Mutating a minibinder against a CENP-V/GFA domain-containing protein

An arginine on a strand, close to a hydrophobic patch of isoleucine and valine, marks this site on the target, a CENP-V/GFA domain-containing protein from Pseudomonadota. A 63-residue minibinder faces it with helices 1 and 3. All structures and outcomes here are computed rather than measured, with each effect drawn from a comparison of predicted interfaces.

Target sequence: MHSGKTRRIATCSCRGVGLVLAGEPRRVYACSCMECQRCTGAAFSYRAIYPDSALVGRKGETRSWRRTGSSGQWLEQTFCAKCGSVVFMRAEGLKDALSVSVGCLEDPELPPPAMLHWPGRKHKWLCLEGLPEAAAS

Starting binder: LDFDTLEEGEDFLVKAFFSAGEPLSAARLRELIAAIEHFQRRGFHSRFLRSAHEMLSVLLAAQ

Modelled complex:
Amino acid sequence: MHSGKTRRIATCSCRGVGLVLAGEPRRVYACSCMECQRCTGAAFSYRAIYPDSALVGRKGETRSWRRTGSSGQWLEQTFCAKCGSVVFMRAEGLKDALSVSVGCLEDPELPPPAMLHWPGRKHKWLCLEGLPEAAAS
Amino acid sequence: LDFDTLEEGEDFLVKAFFSAGEPLSAARLRELIAAIEHFQRRGFHSRFLRSAHEMLSVLLAAQ
């Protein structure tokens, strides 16, 4: 069987950027810390971690922006140079892997996130049914 | 451009579109779109094929 050969394309709003990701993500998560809210412009980030080896194709012009996170470790978001959609992130603490924006995968059948990180910053009206919340951190 | 499995067709598109370093001509974009549509008419479907088709279509329209 070839289930481990499932391929997804992570793409941006203008469709000018595409990443081809082979197989299933190692982990899917959400985070409602303030920085994740700011950098996504949404109530939480929703990302799928893939090993670098899963990235089997890439097209389109991107730009990157690197910052120092609260831990002191660098974080880098990579976005479409034309439309600005953040397609993936890399981080010093995420060795040999990338954190892909799930909204760019356009796959509602993607495995659900395992956890909501930093739930203390979540908007009070927002209910994420069935999604475990990390301890207050 | 005719493939016997979904994996073969998707492998071809990775090489022909996603791994190509150079811009593709309008003629090549049309060729790839037609190949995907032909493959789908043979009953091969995936989110990958649908997404690739959309990306190629947007790029062709921008020519």
């Amino acid at each position: 069987m070839h289930s481990g050969k499932t391929r997804r394309i992570a793409t941006c709003s203008c469709r000018g950027v595409g990443l081809v990701l082979a197989g299933e993500p190692r982990r899917v998560y959400a985070c409602s810390c303030m920085e994740c809210q700011r950098c996504t412009g949404a109530a939480f980030s929703y990302r799928a971690i893939y090993p670098d080896s899963a990235l089997v194709g890439r097209k389109g012009e991107t730009r990157s922006w690197r910052r120092t996170g609260s831990s002191g470790q660098w974080l880098e978001q990579t976005f479409c140079a034309k439309c600005g959609s953040v397609v993936f992130m890399r981080a010093e603490g995420l060795k040999d892997a990338l954190s892909v924006s799930v909204g760019c995968l356009e796959d509602p059948e993607l495995p659900p996130p395992a956890m909501l990180h930093w739930p203390g910053r979540k908007h009070k009206w927002l209910c994420l049914e069935g999604l475990p919340e990390a301890a207050a951190s | 451009l005719d493939f016997d499995t979904l994996e073969e067709g998707e492998d071809f598109l990775v090489k022909a579109f996603f791994s190509a370093g150079e811009p593709l001509s309008a003629a090549r974009l049309r060729e790839l779109i037609a190949a995907i549509e032909h493959f789908q008419r043979r009953g091969f479907h995936s989110r990958f094929l649908r997404s690739a088709h959309e990306m190629l279509s947007v790029l062709l329209a921008a020519q």

Each design mutates the reference, meaning the best binder so far, and is judged against it.

What's the likely effect of A52I? A predicted loss in binding, so the starting binder remains the reference. In helix 3, Ala52 only grazes target Ile9, while isoleucine packs against it. However, binder Phe17 and Phe18 lose their backbone hydrogen bonds to target Lys59 and Arg58, suggesting that the added bulk disturbs the fit of helix 1.

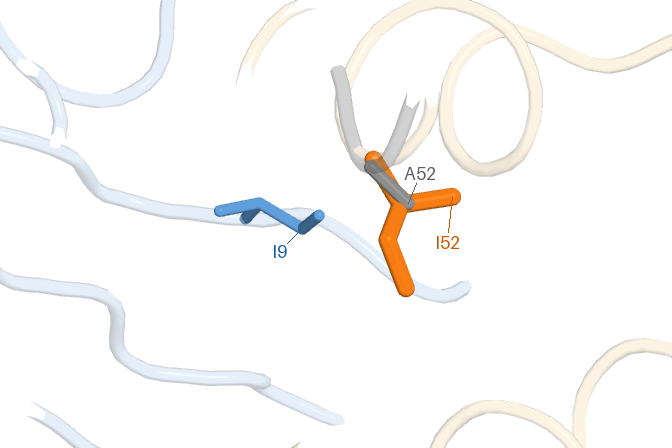
A52I beside target Ile9, with the old side chain gray, the new one orange and the target blue. These views use one predicted model apiece and draw its polar contacts as dashes; the discussion ignores those that don't recur across predictions.

Is E7D neutral as far as binding goes? No, it is predicted to help, and this design becomes the reference. Glu7 in helix 1 hardly reaches target His2 and Arg7, whereas the shorter aspartate forms a salt bridge with Arg7, replacing the one from binder Asp11. Binder Val14 also settles against target Val56.

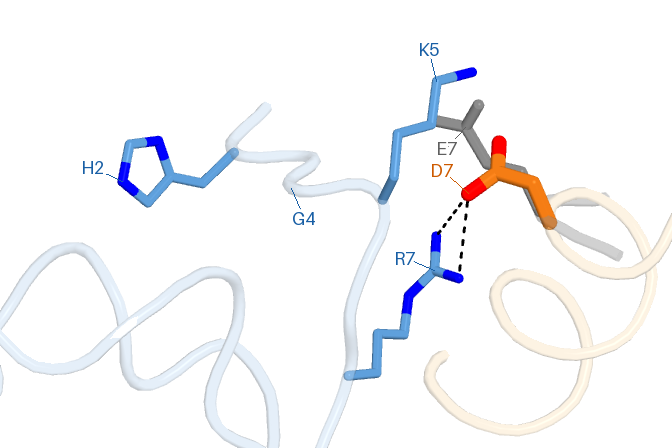
E7D with target His2, Gly4, Lys5 and Arg7.

Can I order D7A without worrying about losing binding? No, binding is expected to drop, so Asp7 stays. Alanine cannot pair with target Arg7, and binder Val14 leaves target Val56. Binder Asp11 resumes its bridge to the arginine, apparently an inadequate substitute.

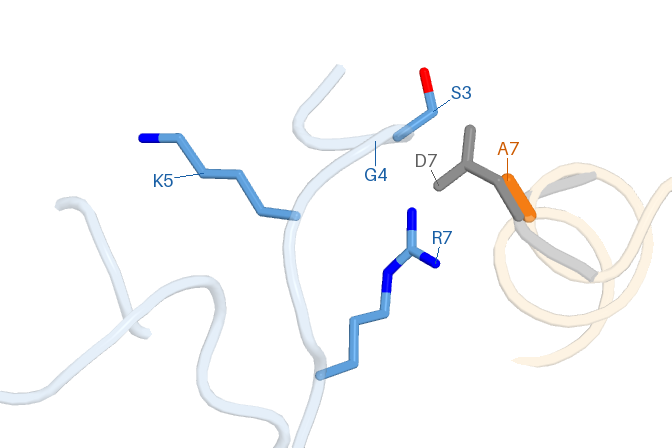
D7A with target Ser3, Gly4, Lys5 and Arg7.

What is S19Q likely to do? It brings a predicted gain in binding and joins E7D in the reference. Ser19 in helix 1 merely brushes target Val56 and Gly57. Glutamine hydrogen-bonds to the backbone of Val56, probably because its longer side chain can reach the strand.

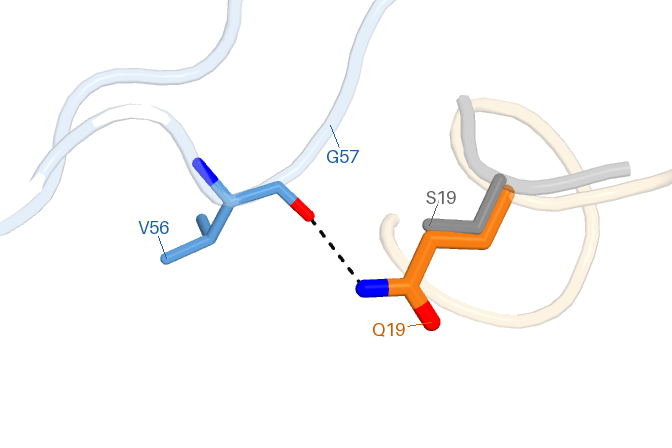
S19Q with target Val56 and Gly57.

Is V14Y a neutral mutation? No, it is highly detrimental to modelled binding, and Val14 stays. This helix 1 valine rests on target Val56; tyrosine adds packing with target Arg7 and Val20 and a hydrogen bond to the Val56 backbone. Yet binder Asp7 and Glu10 both lose their salt bridges to Arg7, while Asp11 gains one. The large ring seems to disrupt the arrangement around the arginine.

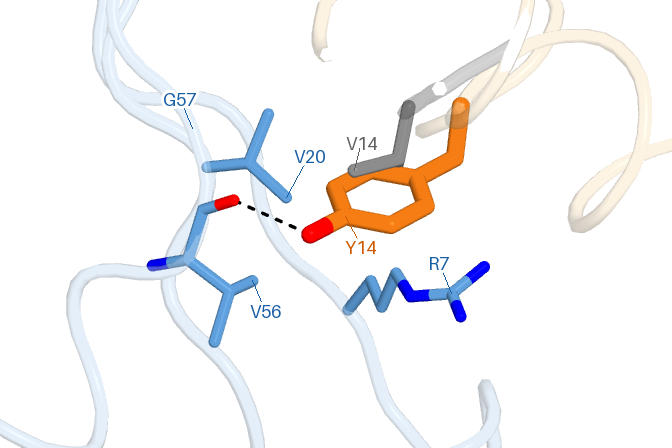
V14Y with target Arg7, Val20, Val56 and Gly57.

Can I make E22Q without losing binding? Yes, predicted binding holds steady, and the reference is unchanged. Either side chain at this loop position only skims target Lys59, so the charge probably contributes little.

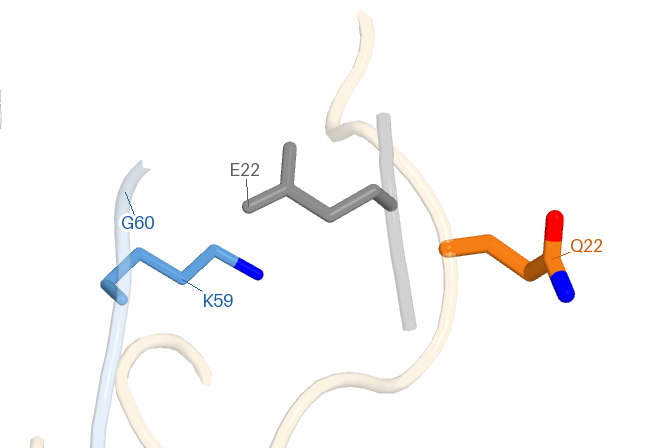
E22Q with target Lys59 and Gly60.

What's the likely effect of D7P? A computed loss in binding, so Asp7 is kept. Proline gives up the aspartate's packing against target Lys5 and its salt bridge to target Arg7. As with alanine, binder Asp11 bridges instead without making up the difference. Proline may also strain the helix.

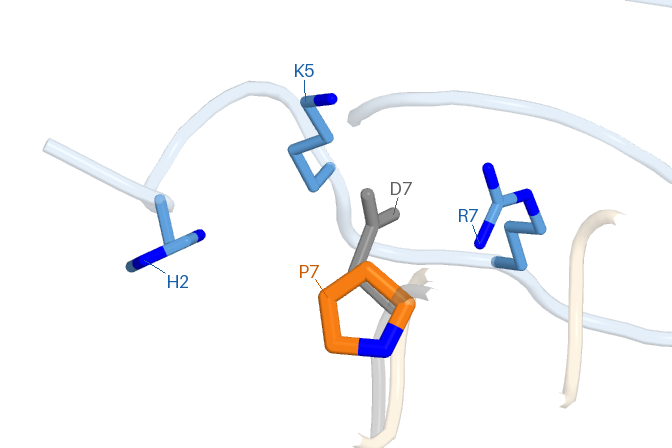
D7P with target His2, Lys5 and Arg7.

Is Q19V neutral for binding? No, it is predicted to be detrimental, and Gln19 stays. Valine's side chain cannot hydrogen-bond to the backbone of target Val56 and makes only glancing contact there. Packing shifts elsewhere too, but the result supports the idea that glutamine's value lies in that bond.

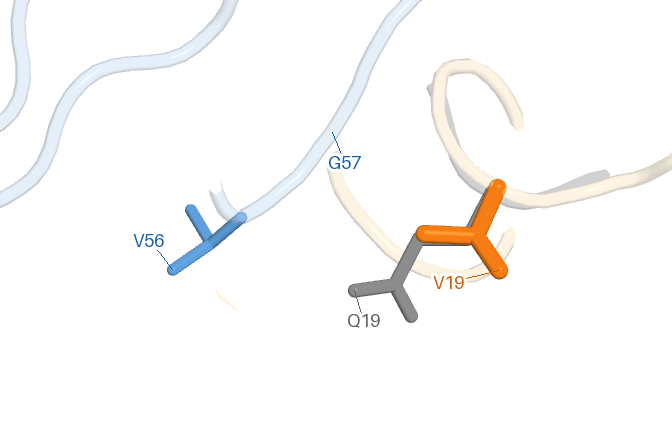
Q19V with target Val56 and Gly57.

Can I order E10D and keep the binding? No, binding is expected to fall, so Glu10 remains. Aspartate at this helix 1 position still lies against target Arg7 but forms no salt bridge, presumably for lack of reach. Binder Asp7 also yields its bridge to Asp11, and binder Val14 loses contact with target Val56.

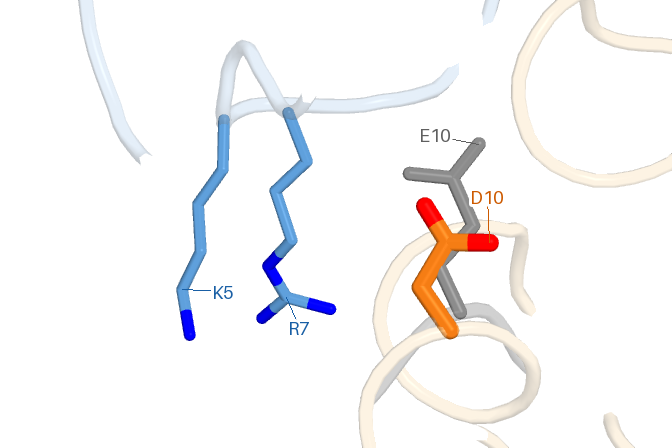
E10D with target Lys5 and Arg7.

What should I expect from F18I? A predicted loss in binding, so Phe18 stays. From helix 1, this residue covers target Ile9, Gly18, Val20 and Gly57, and its backbone hydrogen-bonds to that of target Arg58. Isoleucine loses Ile9, Gly18 and that bond, leaning on target Arg58 and Lys59 instead. The backbone bonds from binder Phe17 and Ala20 to Lys59 also go. A smaller, branched side chain apparently cannot replace the ring.

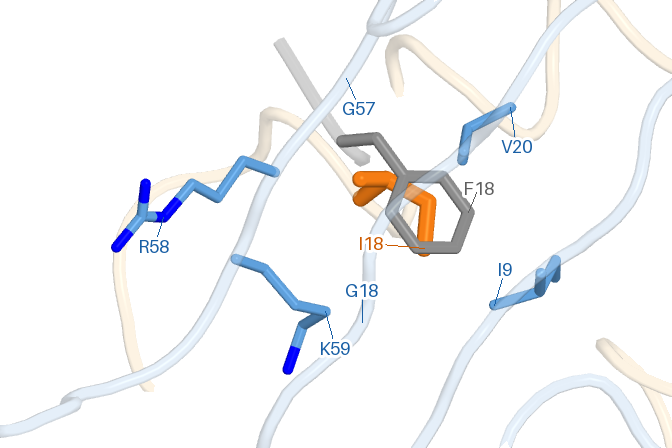
F18I with target Ile9, Gly18, Val20 and Gly57 to Lys59.

Is A52R neutral as far as binding goes? No, predicted binding is far worse, and Ala52 is retained. The binder cannot be placed reliably on the target, so there are no new contacts to interpret. Taken with isoleucine, this suggests limited room beside target Ile9.

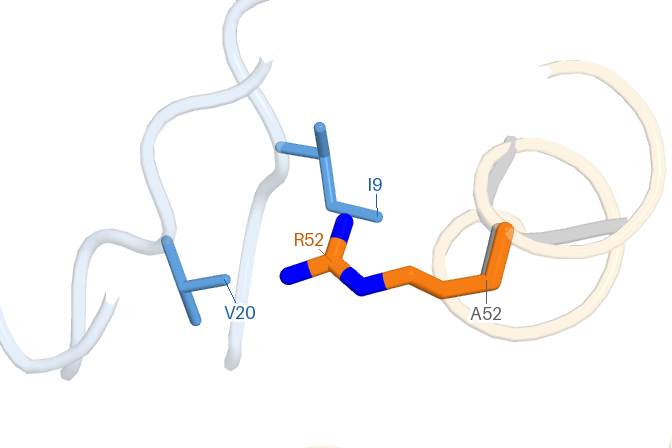
A52R laid onto the reference's pose, with target Ile9 and Val20.

Can I make R47E without giving up binding? No, modelled binding drops, so Arg47 stays. This helix 3 arginine packs against target Asp107 and Pro108 and forms salt bridges with Asp107 and Glu109. Glutamate loses all of these, scarcely meeting target Glu106, and is probably repelled by the acidic loop.

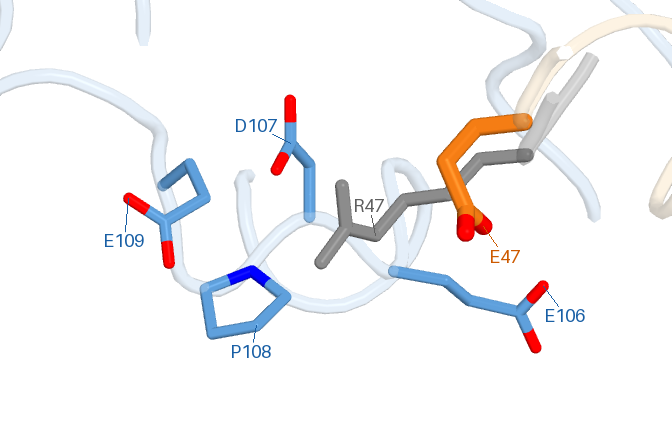
R47E with target Glu106, Asp107, Pro108 and Glu109.

What's the likely effect of F18D? A large predicted loss in binding, leaving the reference as it is. Aspartate hydrogen-bonds to the backbone of target Arg58 but supplies none of the ring's packing, and binder Phe17, Gln19 and Ala20 lose their hydrogen bonds to that strand. Placing a charge on a hydrophobic patch plausibly adds to the cost.

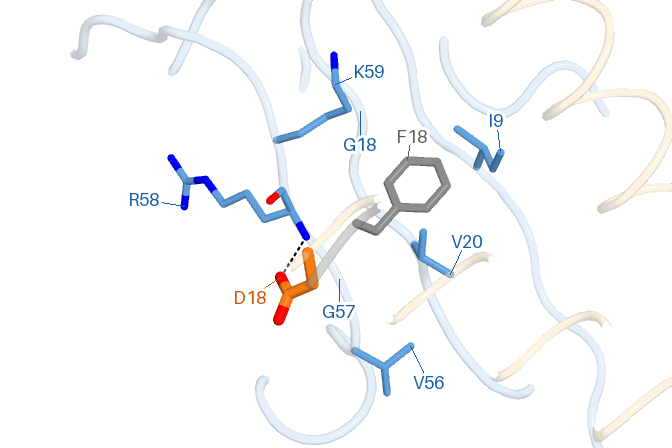
F18D with target Ile9, Gly18, Val20 and Val56 to Lys59.

Is V14S a neutral mutation? No, it is computed to weaken binding greatly, and Val14 stays. Serine loses the packing against target Val56, only grazing it and target Val20. Together with the tyrosine result, this points to a need for a compact hydrophobic side chain.

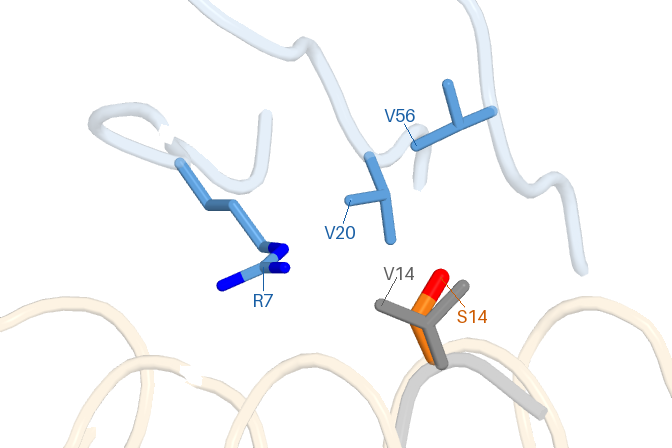
V14S with target Arg7, Val20 and Val56.

Can I order D11L without worrying about binding? No, binding is predicted to fall sharply, so Asp11 is kept. The leucine design has no dependable modelled position on the target. In the reference, this helix 1 aspartate has only marginal contact with target Arg7, so the contacts do not explain the loss.

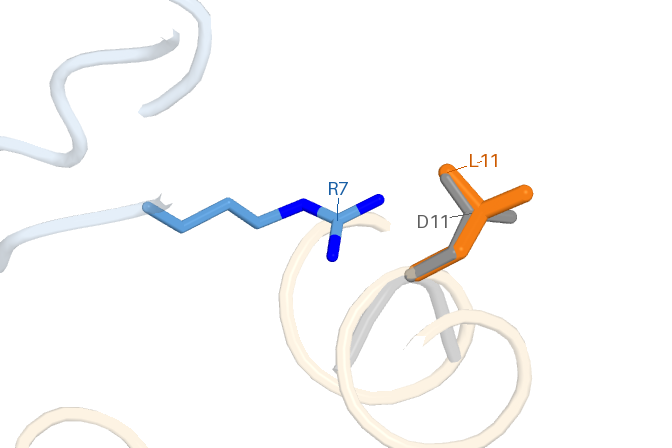
D11L laid onto the reference's pose, with target Arg7.

What is R47N likely to do? No real change in binding is predicted, and Arg47 remains. Asparagine drops the salt bridges to target Asp107 and Glu109, but binder Arg50 gains one to target Glu106, which may compensate.

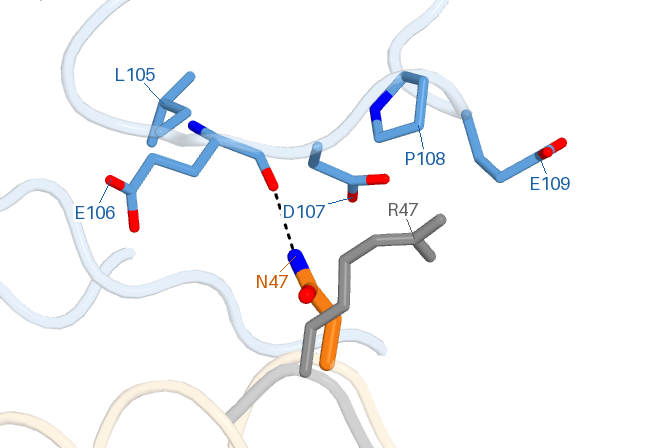
R47N with target Leu105 to Glu109.

Is R47Y neutral for binding? Yes, it is modelled as neutral, and the reference stands. Tyrosine loses the salt bridges but keeps the packing against target Asp107 and Pro108, while binder Ser51 gains a hydrogen bond to target Glu106. Avoiding a negative charge here seems to matter more than keeping a positive one.

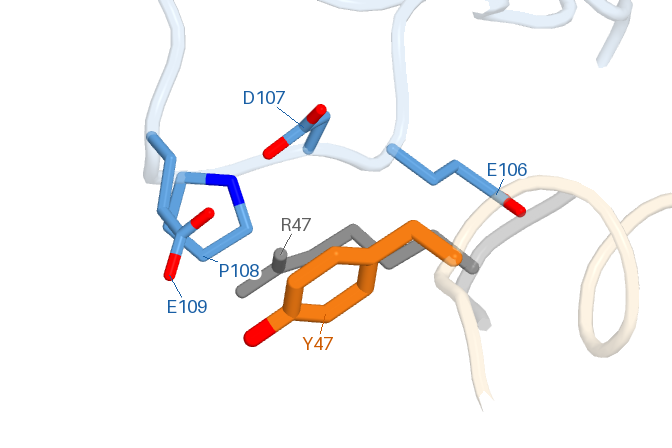
R47Y with target Glu106 to Glu109.

Can I order L59D without losing binding? Yes, binding is predicted to improve, and the mutation is kept. Leu59 in helix 3 has no consistent target contact, whereas aspartate forms a salt bridge with target Lys59. Binder Phe18 and Met55 now pack against that lysine, and binder Glu54 against target Arg15. These gains appear to outweigh the loss of the lysine's hydrogen bonds to the backbones of binder Phe17 and Ala20.

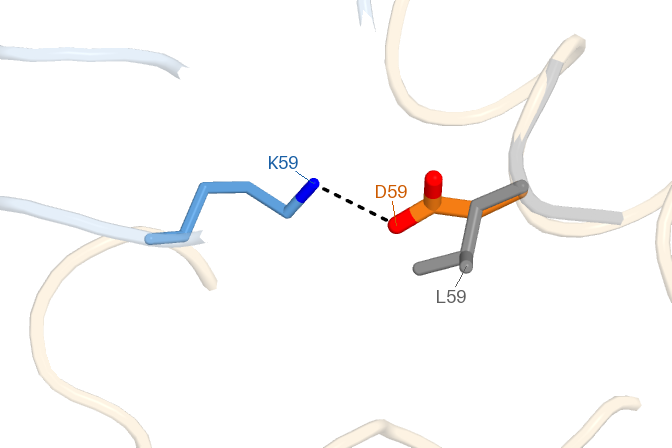
L59D with target Lys59.

The best design overall carries E7D/S19Q/L59D. Its interface is modelled with confidence, and its predicted binding is far better than the starting binder's.

Final binder: LDFDTLDEGEDFLVKAFFQAGEPLSAARLRELIAAIEHFQRRGFHSRFLRSAHEMLSVDLAAQ

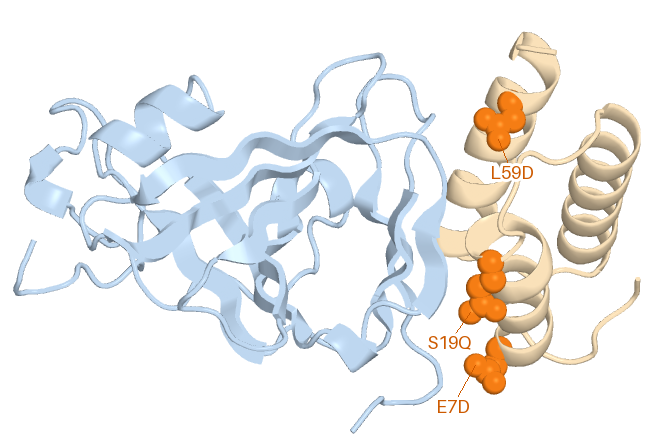
The final complex, with the target pale blue, the binder pale orange and side chains that differ from the start as orange spheres.

What does this target want from a binder? The predictions favor a hydrophobic center, with the rings of binder Phe18 and Phe48 over target Ile9 and Val20, and a compact binder Val14 against target Val20 and Val56. Around it, they favor acids of suitable length facing the target's basic residues: binder Asp7 and Glu10 for Arg7, binder Glu54 for Arg15, and binder Asp59 for Lys59. Binder Gln19 adds a hydrogen bond to the target backbone. The roles of Phe48 and Glu54 rest on contacts alone, since neither is mutated.

On the binder, the predictions argue against bulk at position 52, tyrosine or serine at 14, isoleucine or aspartate at 18, leucine in place of Asp11, and a negative charge at 47, where arginine, asparagine and tyrosine fare about equally.